Scientist: A tryptophan stands out on one helix of this site, on a protein containing a resolvase/invertase-type recombinase catalytic domain. The binder is a nanobody, and both chains are numbered sequentially, without antibody numbering.

The target sequence is: MRQSITALHKGRDWMDRERDLHARFHPDEIRVEMDPLVRLMNDRRYVLDRCLTRIEAAGRVPRVCLYLFAARGIEPAHSCDAARDYALQEGWQISTLQAFTDPFGVTDPLLRPGWSAVRHQIRAGFIDGVVALTHSVISPHVDEYELQLALVEESGGFVALVTPETAGTAS

The starting nanobody is: QLQLVESGGGLVQAGGSMRLSCAASRNITDYTVGWHRQAPGKQRELVAKILADFIDYADSVKGRFTISRDNTKNTVYLQMNSLKVEDTAVYYCAAREWRSDGLYWGQGTQVTVSS

Structure prediction before any mutation:
């Protein structure tokens, strides 16, 4: 399981992962782009690509769950279909638990039981990542969103978005 | 920039307890903070790290050490119980933003465990 792999690398150290991220984002070029959402999109994609490479090298297919946040004006069934279609088009497996949902009203992702369950499933190695519709499903606030991307990476997984943080922008 | 000051070290007998503090010069809520240690003649090793509700420990200290934080005081703690002579080291606090290419380090605090 992924948790076993993460546990085996725990002792190698936090520094090895930090140095790898440093090499990836080596010089301050990211800060030159100036839009924090573009920077987070690039970071999320980097983590996603690293995870997919490791999973493929291990001869496995990525296993994901879906994350749904019931926002005003968004029907959970529609968001679920979009996230499911994205995962299937990528060739990913969807966990038997399928989807985690949080109701409208609790905006801080640290306080959401569904999002917490997603991160715990990733850390335990039951899934490799999560698919959500947009970044604002996780948090519309850049600082909160950044923390969640960091926490997912620390748990050993990735975040994929059906609609990226910024349309048509690439770094 | 960010400054980190460790405190709480000293001499303790084996089986005893000690709490280390790492006080930050500004808010570190979004930083990954780690306690590292370096025994004489050995390489520095990660002991524990914390980012929000994510906590991880080295195998050698699991069940004996607890990392925690108090964001209102910009402080991260390392509670060390059931101390062993092999826990003798200089303990360092380190902090990093997720996107940062560098670590901020404290000056270290000596922990000496006597038999």
């Amino acid at each position: 399981m992924r948790q076993s792999i993460t546990a085996l690398h725990k002792g190698r150290d936090w520094m090895d992962r930090e140095r790898d991220l440093h090499a990836r984002f080596h010089p301050d070029e990211i800060r030159v782009e100036m839009d924090p959402l573009v920077r987070l999109m690039n970071d999320r994609r980097y983590v996603l690509d690293r995870c997919l490479t490791r999973i493929e090298a291990a001869g496995r297919v990525p296993r994901v769950c879906l994350y749904l946040f019931a926002a005003r004006g968004i029907e959970p069934a529609h968001s679920c279909d979009a996230a499911r279609d994205y995962a299937l088009q990528e060739g990913w497996q969807i966990s038997t638990l399928q989807a985690f949902t949080d109701p409208f009203g609790v905006t801080d992702p640290l306080l959401r039981p569904g999002w917490s369950a997603v991160r715990h499933q990733i850390r335990a190695g039951f899934i490799d990542g999560v698919v959500a519709l947009t970044h604002s499903v996780i948090s519309p606030h850049v600082d909160e969103y950044e923390l969640q991307l960091a926490l997912v990476e620390e748990s050993g997984g990735f975040v994929a978005l059906v609609t990226p943080e910024t349309a048509g922008t690439a770094s | 920039q960010l400054q980190l000051v460790e405190s709480g070290g000293g001499l303790v007998q084996a089986g005893g307890s000690m709490r280390l503090s790492c006080a930050a010069s500004r808010n570190i809520t979004d930083y990954t903070v780690g306690w590292h240690r370096q025994a004489p003649g050995k390489q520095r090793e990660l002991v524990a790290k914390i980012l929000a509700d994510f906590i991880d420990y080295a195998d050698s200290v699991k069940g004996r050490f607890t990392i925690s934080r108090d964001n209102t005081k910009n402080t991260v703690y390392l509670q060390m119980n059931s101390l062993k002579v092999e826990d003798t080291a200089v303990y360092y606090c380190a902090a990093r933003e997720w996107r940062s290419d560098g670590l901020y380090w404290g000056q270290g605090t000596q922990v000496t465990v006597s038999s």

Colleague: Every structure and binding outcome here comes from computation, not measurement. Each candidate is compared with the parent sequence, meaning the best design so far.

Scientist: Is the A52F variant predicted to bind less well than the parent sequence?

Colleague: Yes, far less well. Ala52 in CDR2 rests against the target's Leu147 and Leu151, and with phenylalanine no reliable pose emerges. The ring is probably too large for that spot.

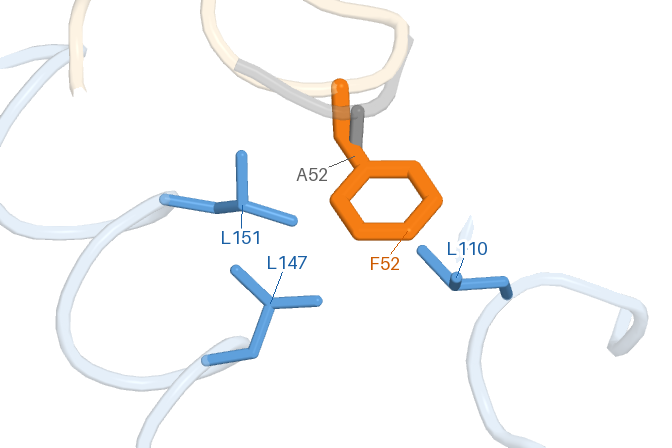
A52F beside target Leu110, Leu147 and Leu151, with the old side chain gray, the new one orange and target residues blue. In every panel, a dashed line is a polar contact in that particular model; the text follows the consensus of the predictions, so the two can differ.

Scientist: Were the binder to carry A94M, how would it fare?

Colleague: Far worse, by prediction. Ala94, at the base of CDR3, has no consistent target contact, and the variant's placement is uncertain, so the contacts don't explain the drop.

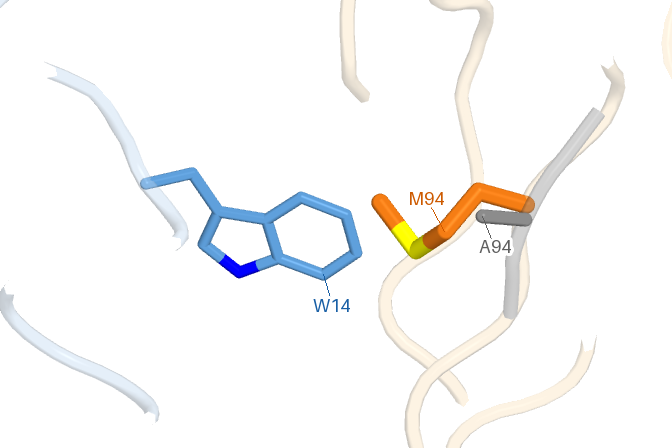
A94M overlaid on the parent pose, near target Trp14.

Scientist: In what direction, if any, would T32I move binding?

Colleague: Sharply downward in the prediction. Thr32 in CDR1 lies against the target's tryptophan, Trp14. Isoleucine adds bulk and removes a hydroxyl, and either might explain why no convincing complex forms.

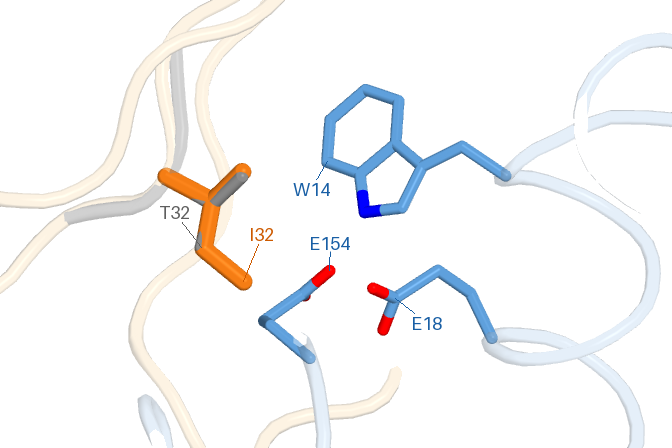
T32I overlaid on the parent pose, near target Trp14, Glu18 and Glu154.

Scientist: Does D53T tend to improve or spoil binding?

Colleague: It is predicted to spoil it badly. Asp53 in CDR2 forms a salt bridge with target Arg119. Neutral threonine cannot, which may be why the variant finds no dependable pose.

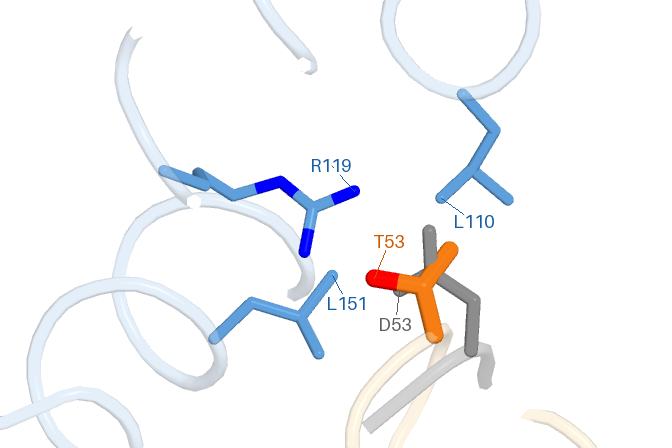
D53T overlaid on the parent pose, near target Leu110, Arg119 and Leu151.

Scientist: What is the expected outcome of D101P?

Colleague: Improved predicted binding, so this becomes the parent sequence. Asp101 in CDR3 touches target His22 and makes a backbone hydrogen bond to it, whereas proline leans on target Phe25, plausibly a good nonpolar match.

The pose also shifts. Binder Arg96 reaches target Trp14 and loses its hydrogen bond to the backbone of target Glu18, while binder Arg99 approaches the like-charged target Arg50.

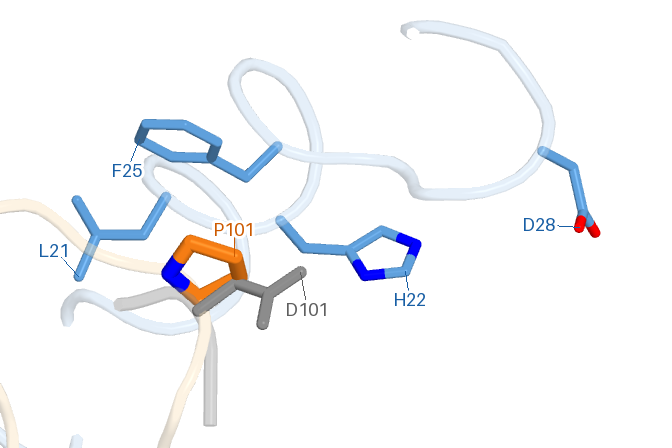
D101P beside target Leu21, His22 and Phe25.

Scientist: Is the W98M variant predicted to bind less well than this parent?

Colleague: Yes, much less well. Trp98 in CDR3 sits among the target's Asp43, Glu146, Leu149 and Ala150 and hydrogen-bonds to its Glu153. Methionine yields no trustworthy pose, suggesting that a flexible chain cannot replace a broad ring here.

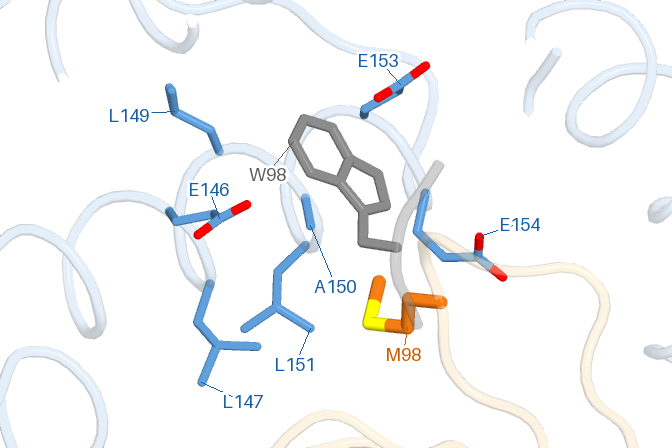
W98M beside target Glu146, Leu149, Ala150 and Glu153.

Scientist: How would a binder carrying D53L+A58I fare?

Colleague: It is expected to fare far worse, with no settled pose. In CDR2, Ala58 has no regular target partner, while leucine at 53 cannot keep the bridge to target Arg119. That loss fits D53T, although the mutations aren't separated here.

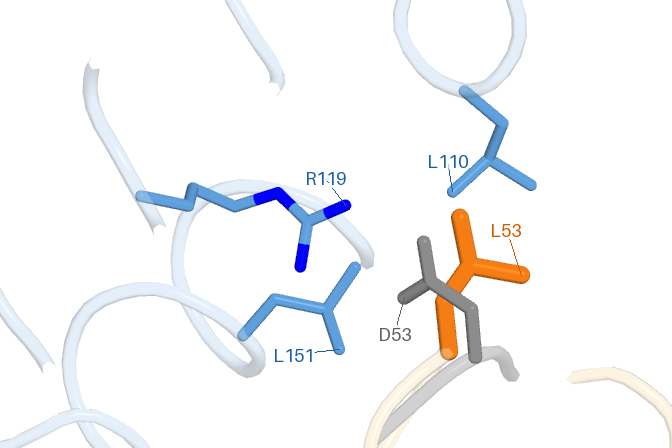
D53L overlaid on the parent pose, near target Leu110, Arg119 and Leu151.

Scientist: Which way, if any, would F54Y+R99M move binding?

Colleague: Steeply downward, as modelled. Phe54 in CDR2 lies against target Arg123 and Glu154. Arg99 in CDR3 touches the target's Leu21, Asp43 and Tyr46 and pairs with its Glu153, though near its positive Arg24 and Arg50. The candidate adds a hydroxyl and removes a charge, and cannot be placed reliably. Neither mutation can be blamed alone.

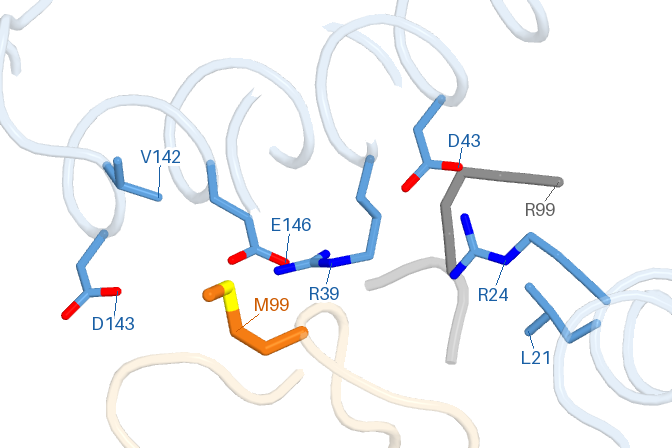
R99M overlaid on the parent pose, near target Leu21, Arg24 and Asp43.

Scientist: Would A58S+P101F improve or spoil binding?

Colleague: It spoils predicted binding severely, leaving the pose unresolved. Binder Ala58 has no lasting contact to lose, while Pro101 meets target Phe25. Phenylalanine may crowd that spot or loosen the loop, but the serine could matter too.

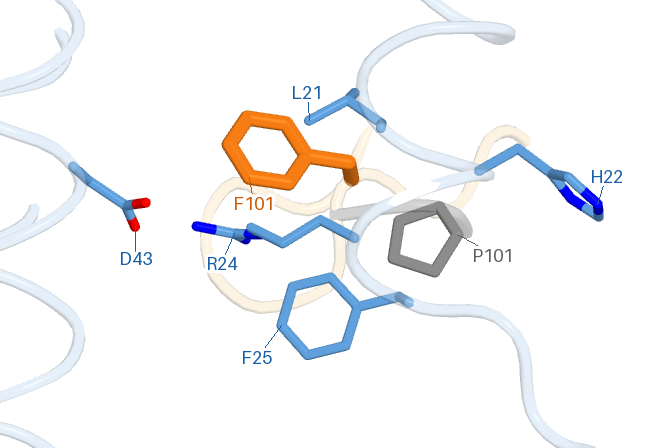
P101F overlaid on the parent pose, near target Leu21, His22 and Phe25.

Scientist: What should we expect from L51W?

Colleague: Greatly diminished predicted binding. Leu51 in CDR2 fits against the target's helical Leu147, Ala150 and Leu151. Tryptophan gives no credible complex, presumably because it overfills this hydrophobic patch.

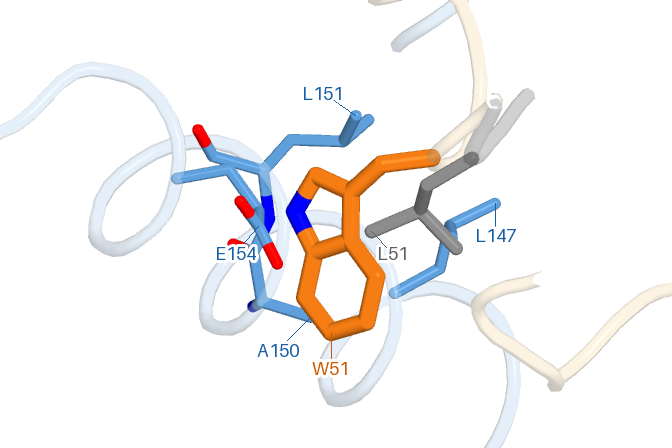
L51W overlaid on the parent pose, near target Leu147, Ala150 and Leu151.

Scientist: Is the D30L variant predicted to bind less well than the parent?

Colleague: No, better, and it is carried forward. Asp30 in CDR1 sits near target Asp143, another negative charge, whereas leucine contacts target Leu147. Trading repulsion for hydrophobic packing probably helps, even though binder Ala52 loses touch with target Leu110.

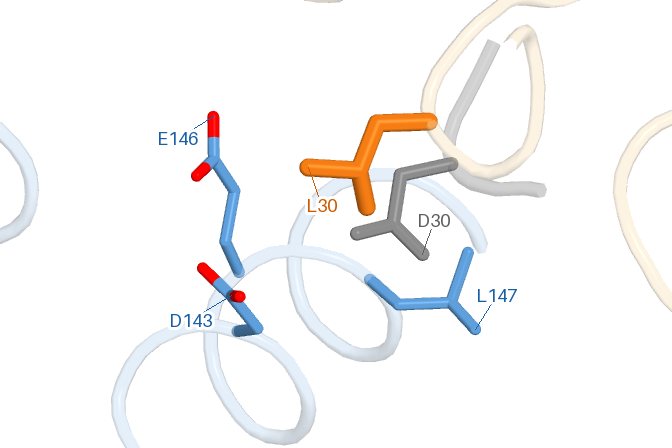
D30L beside target Asp143, Glu146 and Leu147.

Scientist: Were the binder to carry W98F+R99M, how would it do?

Colleague: Better, by prediction, so both mutations join the parent sequence. Phe98 gives up tryptophan's contact with target Glu146 and its hydrogen bond to target Glu153, but nestles among the target's Leu40, Asp43, Val47, Leu149, Ala150 and Glu153.

Met99 loses arginine's salt bridge to target Glu153 and its like-charge encounter with target Arg50. It keeps target Asp43 and Tyr46 and adds packing against Leu21, Val47 and Glu153 there. Binder Ala94 also meets target Trp14. Nonpolar side chains may suit this space between helices, but neither mutation earns the credit alone.

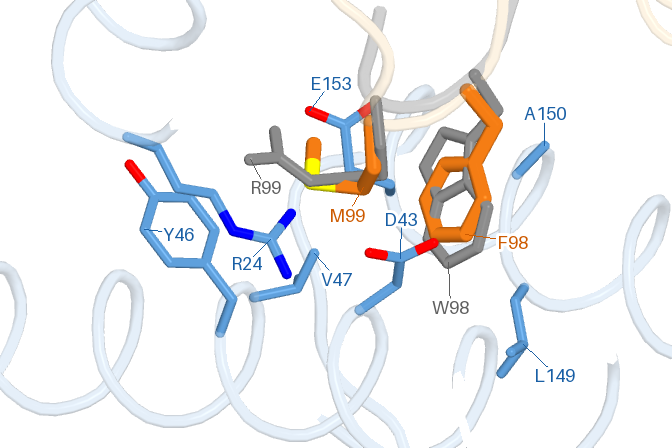
W98F+R99M near target Asp43, Tyr46, Val47 and Glu153, with the old binder overlaid on the new pose.

Scientist: In what direction, if any, would V33I+G34F take binding?

Colleague: Predicted binding stays about level, and the parent stands. Val33 and Gly34 in CDR1 only graze target Trp14, and their replacements make no consistent contact. The pose shifts, taking binder Thr32, His36 and Leu46 off Trp14. The contacts don't explain why that costs so little.

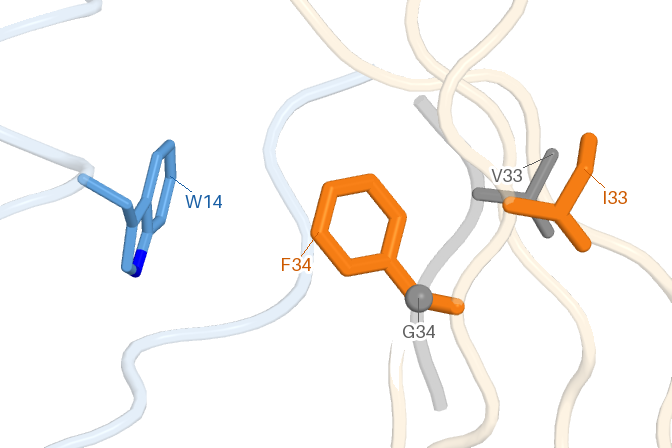
V33I+G34F beside target Trp14.

Scientist: Does D56Y+M99R tend to improve or spoil binding?

Colleague: It seems to do neither in the prediction, so the parent remains. Asp56 in CDR2 forms a salt bridge with target Arg123, which tyrosine merely brushes. Binder Arg99 trades methionine's broad packing for a bridge to target Asp43. In the shifted pose, binder Arg96 pairs with target Glu153, and the same Trp14 contacts disappear. The new charge pairs may offset the losses.

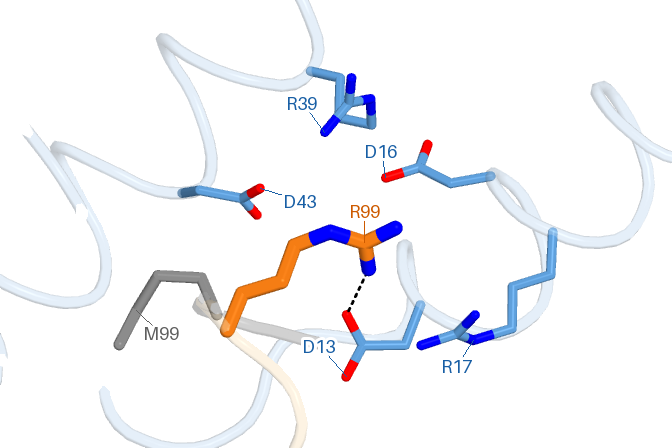
M99R near target Arg17, Arg39 and Asp43, with the old binder overlaid on the new pose.

Scientist: What is the expected outcome of G34I+M99V?

Colleague: Roughly unchanged predicted binding, so neither is kept. Binder Ile34 loses glycine's faint touch on target Trp14. The shorter Val99 retains target Asp43 and Tyr46, loses target Leu21 and Val47, and makes a backbone hydrogen bond to target Glu153. Again the pose shifts and those Trp14 contacts go, perhaps compensated by binder Arg96 bridging to Glu153.

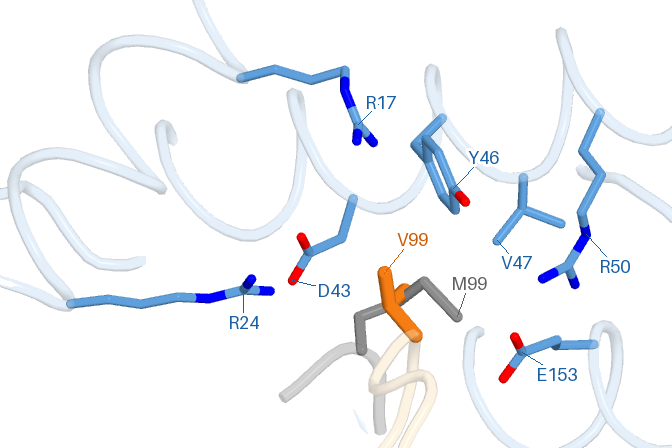
M99V beside target Asp43, Tyr46, Val47 and Glu153.

Scientist: Which design ranks highest overall?

Colleague: The one carrying D30L+W98F+R99M+D101P, which is predicted to bind far better than the start, with a confidently modelled interface.

Its sequence is: QLQLVESGGGLVQAGGSMRLSCAASRNITLYTVGWHRQAPGKQRELVAKILADFIDYADSVKGRFTISRDNTKNTVYLQMNSLKVEDTAVYYCAAREFMSPGLYWGQGTQVTVSS

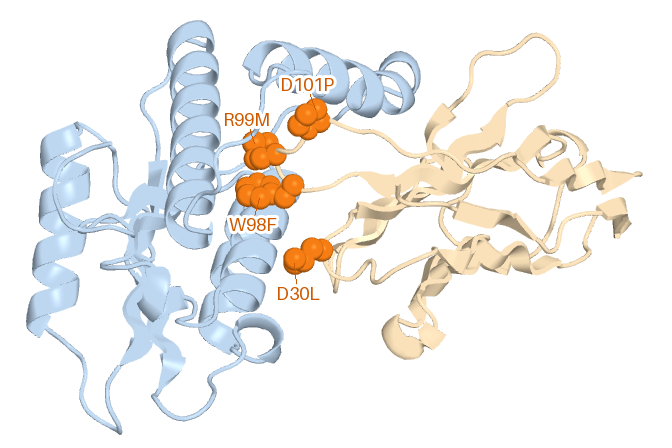
The whole final complex, with the target pale blue, the binder pale orange and side chains that differ from the start as orange spheres.

Scientist: So what does this target want from a binder?

Colleague: The predictions favor modestly sized nonpolar side chains around the target's Leu147: leucine at binder positions 30 and 51, and alanine at 52. Nearby, they favor binder Asp53 facing target Arg119. Binder Phe54 and Asp56 engage target Arg123, though the Asp56 bridge seems more negotiable.

In CDR3, they favor an aromatic ring at 98 and proline at 101 against target Phe25. Position 99 looks more permissive: methionine packs broadly, but candidates with arginine or valine, each alongside another mutation, rank similarly. Target Trp14 is well covered in the best design, although some of that packing appears dispensable.

They argue against large rings at binder positions 51 and 52, isoleucine at 32, methionine at 94 or 98, removing the negative charge at 53, and leaving one at 30 beside the target's Asp143.